# Changing an antibody Fv against a DUF4314 domain-containing protein

The target is a DUF4314 domain-containing protein from Bacillota: MNLNIERIKEKYPVGTRIKLKYMDDDYAVPSGTCGAVDFVDDEGQIHMLWDNGRTLALIDGLDDFEIIDIEKGIKI

The starting Fv, with its heavy chain (HC) and light chain (LC) each numbered sequentially: VH: EVTLKESGPALVKPTQTLTLTCTFSGFPFSAPRVMIGWIRQPPGKALEWLANIYSGGAKTYNPSLKNRLTISKDTSKNQVVLTMTNMDPVDTATYYCARIVSELIDVWGQGTMVTVSS VL: DIQMTQSPSSLSASVGDRVTITCLASEDIDNLLAWYQQKPGKAPKLLIYAADKLESGVPSRFSGSGSGTDYTLTISSLQPEDFATYYCQQWFKYPFTFGGGTKVEIK

In silico complex, binder last:
């Protein structure tokens, strides 16, 4: 397994909230769409459950997106 | 040139398991957002999407058939395999494999006719 | 699941006629609609993707239009080689679903 892929899997665990800024794809999910990471595959593609129902995968280093942290460690 | 070719039995008896192989060439399966998928078409009827697989192993199944379908890959052979259990005469169809790029089906194989009968 | 309702189910037309085929999605599919041509005994062939974009090598007499739930394939001047069945397909969300098809026959 590529160490770079292992780093991607560590950075984007299941449930990580993502906001898309730009997807380099002719069929892109709209910019500004949010979603959650479903999983990262063995080739480093980040499979998504987008809030609009799309599932198109993200490519770290190609697409422009940011992690949005909903939980800040604030206890209930 | 992108090619996809389906192989498997032409005749299957009810309750048997169907195994179909897609052999493809002319594109990198590991390219971003590339999948191989399966679609079927009963004679004279509409097309039905069955399953997709990425080279990294991610899979999606038609929920109406999920309990009967298994899709797998052998990237060293440029092959994707579909297995469908408990075949019934209503499953008689032409089965196509296809290249899917960013969820668009853009290239189809020629298809293989599978008849399910006693 | 998104149901795709295609009409008409069949039509007859003469060479040179303008042919219009419609596809209605049960919910907004954000222009993620493809049109396929299938000739008897052959695999489907992609004509139009993303509702209105022409696939490479497809004649310019084919065009797509529509948005939201309502989509249209137009053949501006029907040719003898256009005798086929046409399918729409949404690829907005799983499961990906197809219309029932429109069989175009030459008079």
């Amino acid at each position: 397994m590529n160490l770079n892929i292992e780093r991607i899997k560590e950075k984007y665990p299941v449930g990580t909230r993502i906001k898309l800024k730009y997807m380099d794809d002719d069929y892109a999910v709209p910019s500004g769409t949010c979603g959650a990471v479903d999983f990262v595959d063995d080739e480093g593609q980040i499979h998504m459950l987008w809030d609009n129902g799309r599932t198109l995968a993200l490519i770290d280093g190609l697409d422009d997106f940011e992690i949005i942290d909903i939980e800040k460690g604030i206890k209930i | 040139e992108v090619t996809l070719k389906e192989s498997g039995p032409a005749l299957v008896k009810p309750t048997q398991t169907l195994t179909l192989t897609c052999t493809f060439s002319g594109f990198p399966f590991s390219a971003p957002r590339v999948m191989i998928g399966w679609i079927r078409q009963p004679p004279g009827k509409a097309l039905e999407w069955l399953a997709n697989i990425y080279s990294g192993g991610a899979k999606t199944y038609n929920p109406s058939l999920k309990n009967r379908l298994t899709i797998s890959k052998d990237t060293s052979k440029n092959q994707v395999v579909l297995t469908m259990t408990n075949m019934d005469p209503v499953d008689t169809a032409t089965y196509y494999c296809a290249r899917i790029v960013s969820e668009l089906i853009d290239v189809w194989g020629q298809g293989t006719m599978v008849t399910v009968s006693s | 699941d998104i149901q795709m309702t295609q009409s008409p189910s069949s039509l007859s037309a003469s060479v040179g006629d303008r042919v219009t085929i419609t596809c209605l999605a049960s919910e907004d599919i954000d222009n993620l609609l493809a049109w396929y041509q299938q000739k008897p005994g052959k695999a489907p062939k992609l004509l139009i993707y993303a509702a209105d974009k022409l696939e490479s090598g497809v004649p310019s007499r084919f065009s797509g239009s529509g948005s939201g739930t309502d989509y249209t394939l137009t053949i501006s001047s029907l040719q003898p080689e256009d005798f086929a069945t046409y399918y729409c397909q949404q690829w907005f969300k799983y499961p990906f679903t197809f219309g029932g098809g429109t069989k175009v026959e030459i008079k």

Nothing here comes from an assay; every structure and every effect on binding is a model's prediction.

## Variant 1

Q: HC Gly56 lies in CDR-H2 and just grazes target Asp41, Asp42 and Glu43. Is HC Gly56→Gln predicted to be deleterious to binding?

A: Yes, severely, and the starting design remains the current lead. The model cannot place this variant reliably on the target. There may be no room for a side chain so close to the acidic turn.

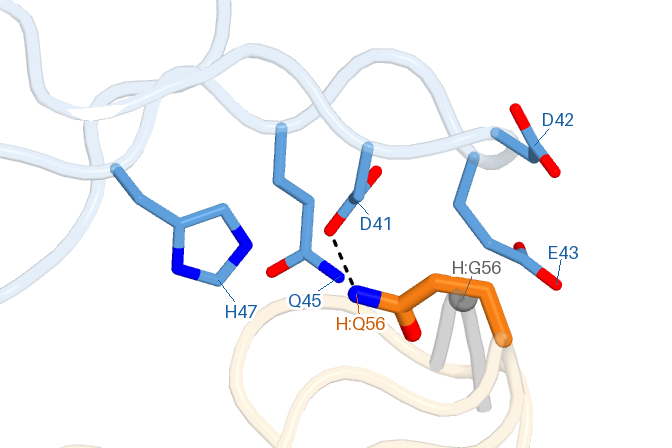
HC Gly56→Gln, with the old residue in gray, the new one in orange, and target Asp41, Asp42, Glu43, Gln45 and His47 in blue. Dashes in these pictures mark polar contacts in a single prediction; the description keeps to bonds found in a majority of the models.

## Variant 2

Q: HC Arg33, in CDR-H1, forms salt bridges with target Asp25 and Asp63 and rests against Met23, Asp25 and Leu56. It also hydrogen-bonds to the target backbone at Asp24 and Ala57, and through its own backbone to Gln45. Could you tell me whether HC Arg33→Asn improves predicted affinity?

A: No, predicted affinity drops, and no dependable binding geometry emerges. Short, neutral asparagine presumably cannot replace a long cation that reaches two aspartates.

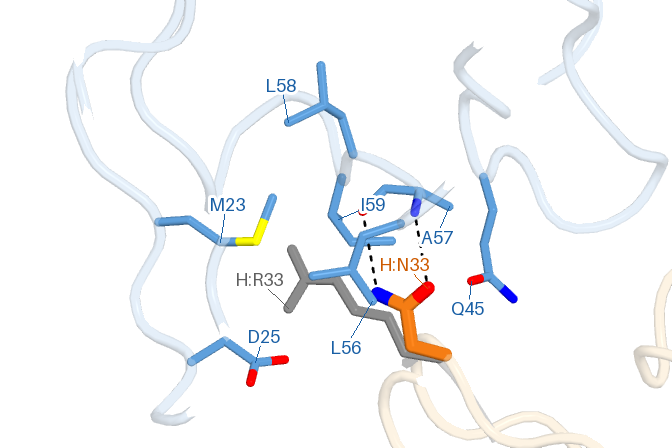
HC Arg33→Asn near target Met23, Asp25, Gln45, Leu56 and Ala57.

## Variant 3

Q: HC Ser102, in CDR-H3, hydrogen-bonds to target Asp25 and touches Tyr27 and Leu56. Does HC Ser102→Tyr retain less predicted affinity than the current lead?

A: Yes, it retains less in the model. Tyrosine touches all three residues but lacks the hydrogen bond, and HC Arg33 loses its links to target Asp24 and Asp25, including the salt bridge. The ring probably crowds this polar network, outweighing new contacts elsewhere with target Gln45 and Asp26.

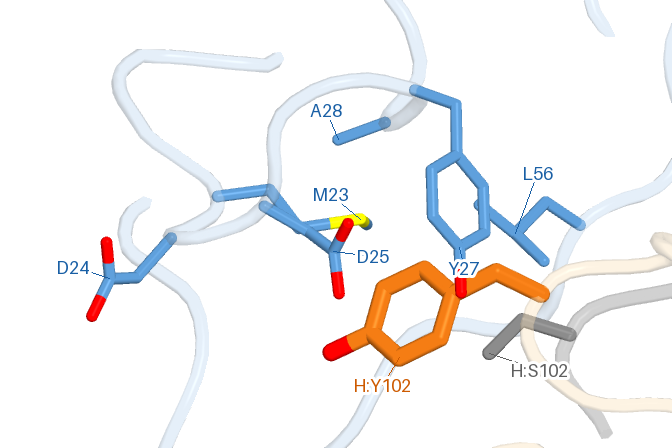
HC Ser102→Tyr near target Asp24, Asp25, Tyr27 and Leu56.

## Variant 4

Q: HC Gly57, in CDR-H2, has no lasting contact with the target. Assume HC Gly57→Asn is introduced. Is binding predicted to drop?

A: No, it is predicted to rise, and this variant becomes the current lead. The asparagine brushes target Asp42, while LC Lys93 gains contact with target Gly53. These small additions hardly explain the gain; a better-held loop shape is one possibility.

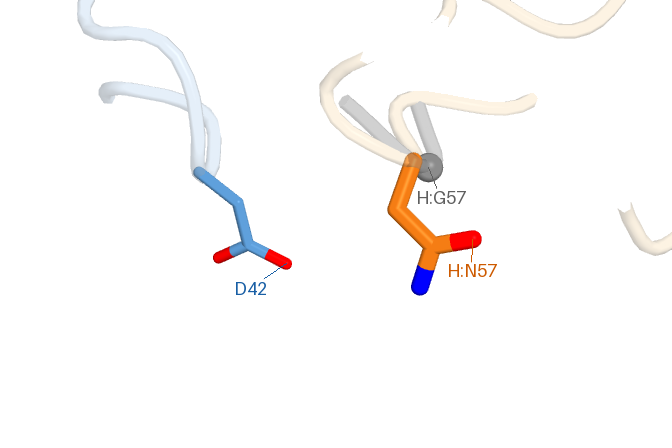
HC Gly57→Asn beside target Asp42.

## Variant 5

Q: HC Val34, in CDR-H1, does not consistently touch the target. Is HC Val34→Thr expected to harm binding?

A: No, it is predicted to be roughly neutral, and it is not kept. Threonine makes no regular contact either, and its similar branched shape probably fits the same space.

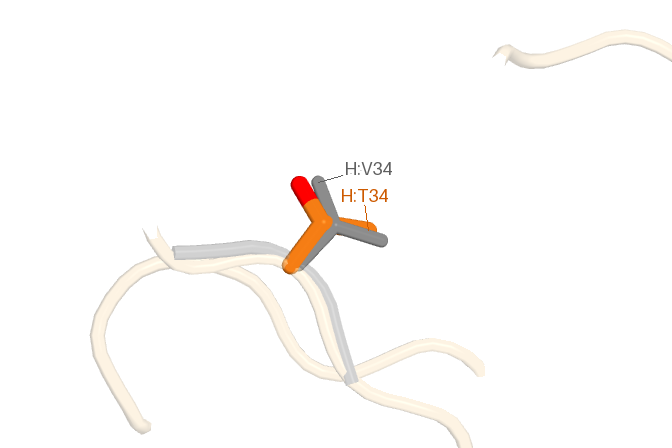
HC Val34→Thr, with no target residue close enough to draw.

## Variant 6

Q: HC Arg33 bridges target Asp25 and Asp63 amid its other contacts, while framework residue LC Tyr49 leans on target Tyr27. Do HC Arg33→Lys and LC Tyr49→Trp together improve predicted affinity?

A: No, predicted affinity falls sharply. Lysine keeps both salt bridges and the backbone bond to target Gln45, but lacks arginine's packing and its bonds to the target backbone. Tryptophan touches target Asp26 as well as Tyr27. The lost arginine contacts are a plausible cause, though this pair alone cannot apportion the blame.

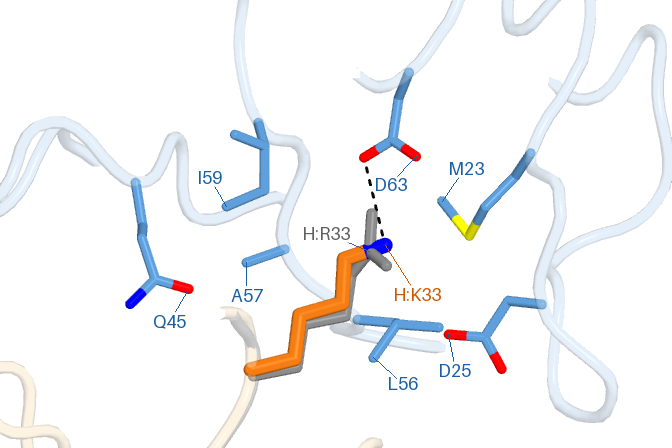
HC Arg33→Lys near target Met23, Asp25, Leu56, Ala57 and Asp63.

## Variant 7

Q: In the current lead, HC Gly56 shares a backbone-to-backbone hydrogen bond with target Asp42, and LC Phe92, in CDR-L3, lies against target Arg54. Does a variant with HC Gly56→Asn and LC Phe92→Lys retain less predicted affinity?

A: Yes, far less, and the modelled complex is too uncertain to read. Asparagine may disturb the close backbone approach, and lysine may be repelled by target Arg54. Either or both could contribute.

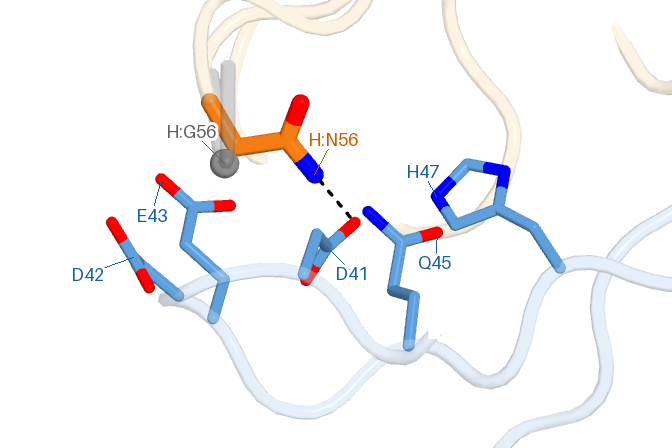
HC Gly56→Asn near target Asp41, Asp42 and Glu43.

## Variant 8

Q: HC Asn57 lightly touches target Asp42. HC Glu103, in CDR-H3, forms a salt bridge with target Arg54, hydrogen-bonds to Thr55 and contacts Leu56. Suppose HC Asn57→Gly and HC Glu103→Trp are introduced. Is binding predicted to drop?

A: Yes, it is predicted to drop steeply, leaving no trustworthy arrangement of the partners. One change undoes an earlier gain, and the other replaces a well-paired carboxylate with a bulky, uncharged ring. Both probably cost something, but their shares are unknown.

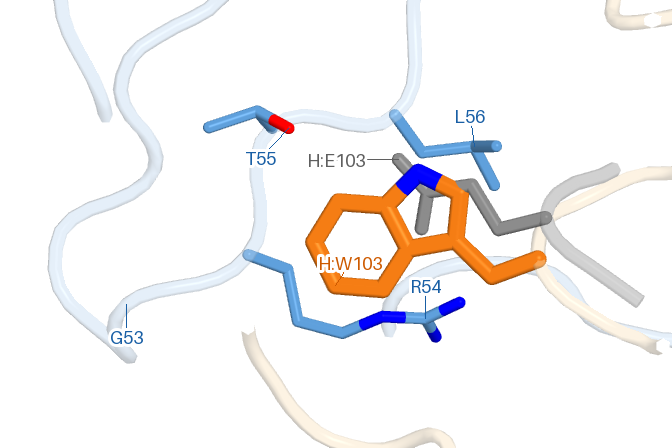
HC Glu103→Trp near target Gly53, Arg54, Thr55 and Leu56.

## Variant 9

Q: HC Arg33 combines its salt bridges to target Asp25 and Asp63 with packing and bonds to the target backbone. Is HC Arg33→Lys alone predicted to be deleterious?

A: Yes, it is. Lysine preserves the salt bridges and the backbone bond to target Gln45 and touches Ile59, while LC Tyr94 gains contact with target Thr55. Charge seems insufficient: arginine's flat guanidinium group can donate more hydrogen bonds and offers more packing surface. The loss is smaller than in variant 6, suggesting that LC Tyr49→Trp adds harm there.

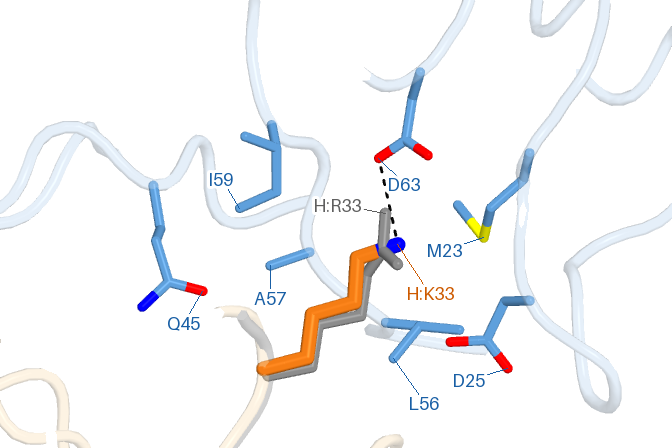
HC Arg33→Lys near target Asp25, Gln45, Ile59 and Asp63.

## Variant 10

Q: HC Ala58, in CDR-H2, sits against target Phe39 and His47, while LC Ala50, in CDR-L2, has no stable contact. Would HC Ala58→Arg with LC Ala50→Asp improve predicted affinity?

A: No, predicted affinity declines. Arginine keeps both ring contacts and adds a salt bridge to target Asp38, aspartate skims target Tyr27, and LC Lys93 loses target Gly53. The new negative charge may be unwelcome near the target's acidic loop, but neither change is tested alone.

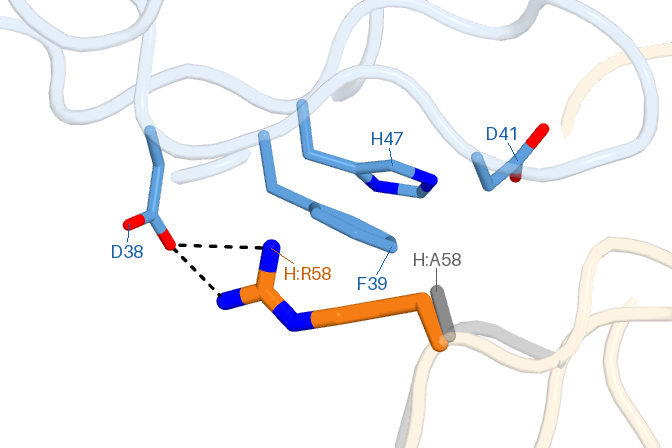
HC Ala58→Arg near target Asp38, Phe39, Asp41 and His47.

## Variant 11

Q: HC Gly56 pairs its backbone with that of target Asp42. Does HC Gly56→Asn by itself retain less predicted affinity than the current lead?

A: Yes, much less, and the model finds no convincing fit. This change is therefore enough to produce a loss like that of variant 7. Since glutamine also fares badly, the position probably needs glycine's small size or unusual backbone freedom.

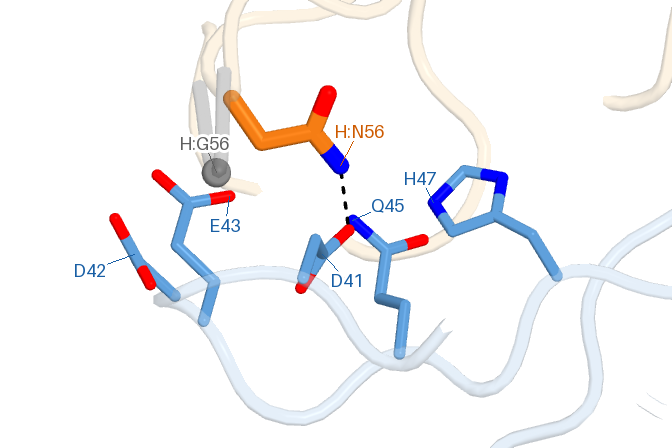
HC Gly56→Asn near target Asp41, Asp42, Glu43, Gln45 and His47.

## Variant 12

Q: HC Ser55, in CDR-H2, hydrogen-bonds to target Glu43, and LC Trp91, in CDR-L3, rests on target Tyr27. Assume HC Ser55→Gly and LC Trp91→Asn are introduced. Is binding predicted to drop?

A: No, it is predicted to rise, and both changes enter the current lead. Glycine only grazes target Glu43, but asparagine both touches and hydrogen-bonds to target Tyr27. LC Leu32 now meets that tyrosine, LC Tyr49 reaches target Asp26, and the HC Ala31 backbone bonds to target Gln45.

In exchange, HC Arg33 loses its bond to target Asp24 and its packing against Asp25, and HC Ser102 leaves target Tyr27. The smaller residues may let the interface settle differently, though neither can be credited separately.

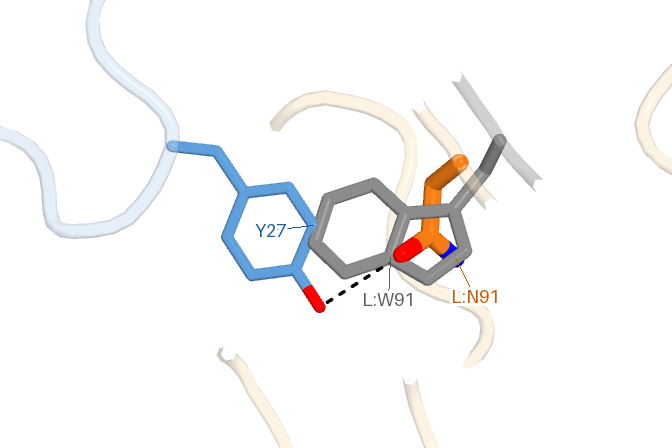
LC Trp91→Asn beside target Tyr27.

## Variant 13

Q: HC Val34 still makes no persistent contact with the target. Is HC Val34→Thr predicted to be deleterious in this new background?

A: No, predicted binding is again about level, and valine stays. Threonine also remains off the interface, which likely explains the indifference.

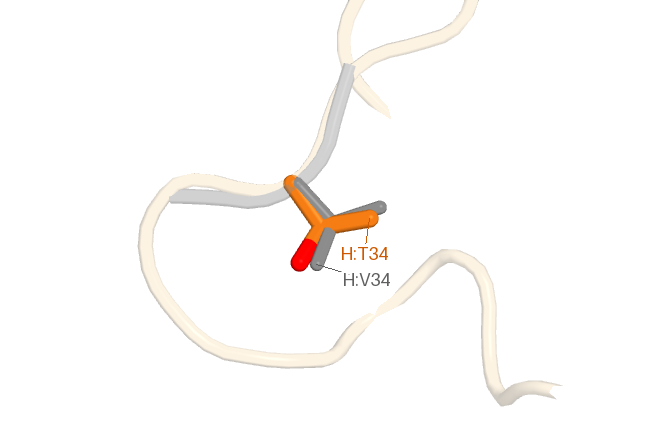
HC Val34→Thr, with no target residue near enough to show.

## Variant 14

Q: HC Ala58 contacts target Phe39 and His47, and LC Asn91 touches and hydrogen-bonds to target Tyr27. Can you tell me whether HC Ala58→Leu with LC Asn91→Tyr improves predicted affinity?

A: No, predicted affinity drops greatly. Leucine keeps alanine's partners, but tyrosine loses the hydrogen bond and only brushes target Tyr27 and Arg54. The backbone bonds from HC Ala31 and HC Gly56 disappear, and target Tyr27 loses LC Leu32 while regaining HC Ser102. Added bulk at either site may push the partners out of their close fit.

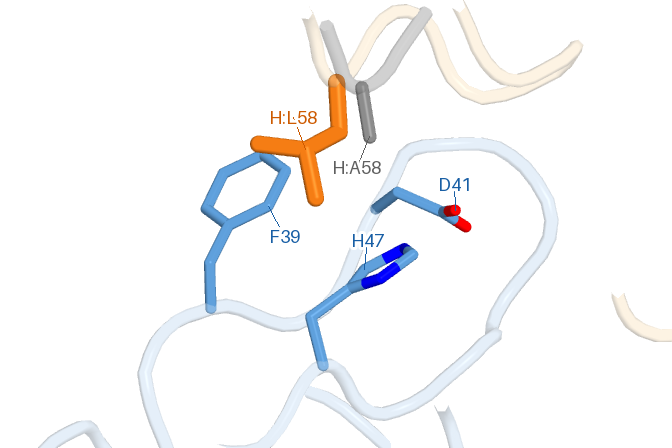
HC Ala58→Leu near target Phe39, Asp41 and His47.

## Variant 15

Q: HC Pro32, in CDR-H1, nestles against target Ile59 and Leu62, while LC Tyr94, in CDR-L3, scarcely reaches target Thr55. Does a variant with HC Pro32→Leu and LC Tyr94→Arg retain less predicted affinity?

A: Yes, it is predicted to retain less. Arginine touches and hydrogen-bonds to target Thr55, but leucine keeps only target Ile59. HC Ala31 loses its bond to target Gln45, and HC Arg33 its packing against target Ala57. Proline may hold these neighbours in position, although the paired change leaves that unproven.

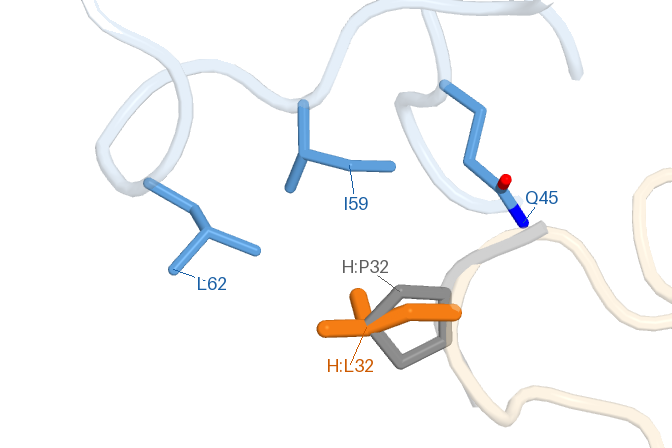
HC Pro32→Leu near target Gln45, Ile59 and Leu62.

## Variant 16

Q: HC Pro28 and HC Met35, both in CDR-H1, have no sustained target contacts. Suppose HC Pro28→Ser and HC Met35→Glu are introduced. Is binding predicted to drop?

A: No, it is predicted to rise, making this the current lead. Neither new residue engages the target, but HC Ser30 and the HC Gly56 backbone gain hydrogen bonds to target Glu43. The benefit appears indirect, perhaps through loop shape, and could come from either change or both.

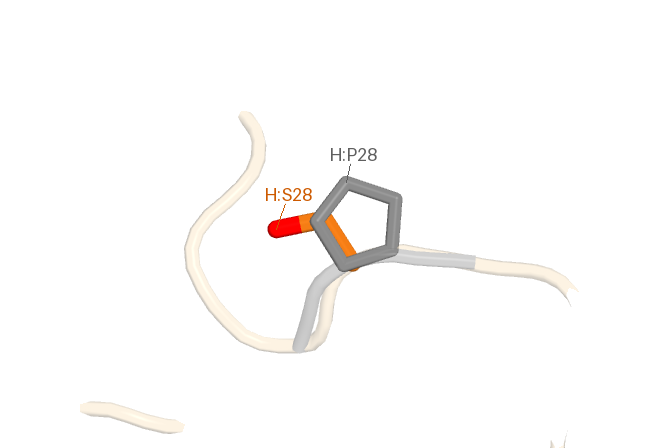
HC Pro28→Ser, with no target residue within drawing range.

## The resulting design

Variant 16 is the best overall, with a confidently modelled interface and far better predicted binding than the start. It carries HC Pro28→Ser, HC Met35→Glu, HC Ser55→Gly, HC Gly57→Asn and LC Trp91→Asn.

Its sequence: VH: EVTLKESGPALVKPTQTLTLTCTFSGFSFSAPRVEIGWIRQPPGKALEWLANIYGGNAKTYNPSLKNRLTISKDTSKNQVVLTMTNMDPVDTATYYCARIVSELIDVWGQGTMVTVSS VL: DIQMTQSPSSLSASVGDRVTITCLASEDIDNLLAWYQQKPGKAPKLLIYAADKLESGVPSRFSGSGSGTDYTLTISSLQPEDFATYYCQQNFKYPFTFGGGTKVEIK

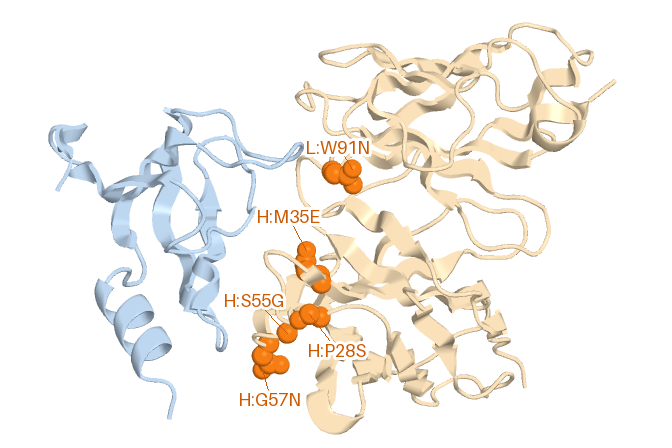
The whole final complex, with the target in pale blue, the binder in pale orange, and side chains that differ from the start as orange spheres.

## What this target wants from a binder

The predictions most clearly favor arginine at HC 33, spanning target Asp25 and Asp63, and glycine at HC 56, close against target Asp42 and Glu43. They also prefer small, hydrogen-bonding serine to tyrosine at HC 102, and asparagine to glycine at HC 57.

With less certainty, since the evidence comes from paired changes, they favor an acidic HC 103 facing target Arg54, a compact polar LC 91 bonding to target Tyr27, proline at HC 32 against target Ile59 and Leu62, and a small HC 58 beside target Phe39 and His47. Loop positions that do not touch the target can matter too.

The predictions argue against adding a side chain at HC 56, treating lysine as equivalent to arginine at HC 33, or trading a hydrogen bond for aromatic bulk. An extra salt bridge or hydrogen bond does not by itself ensure better predicted binding; the surrounding fit appears to count as much.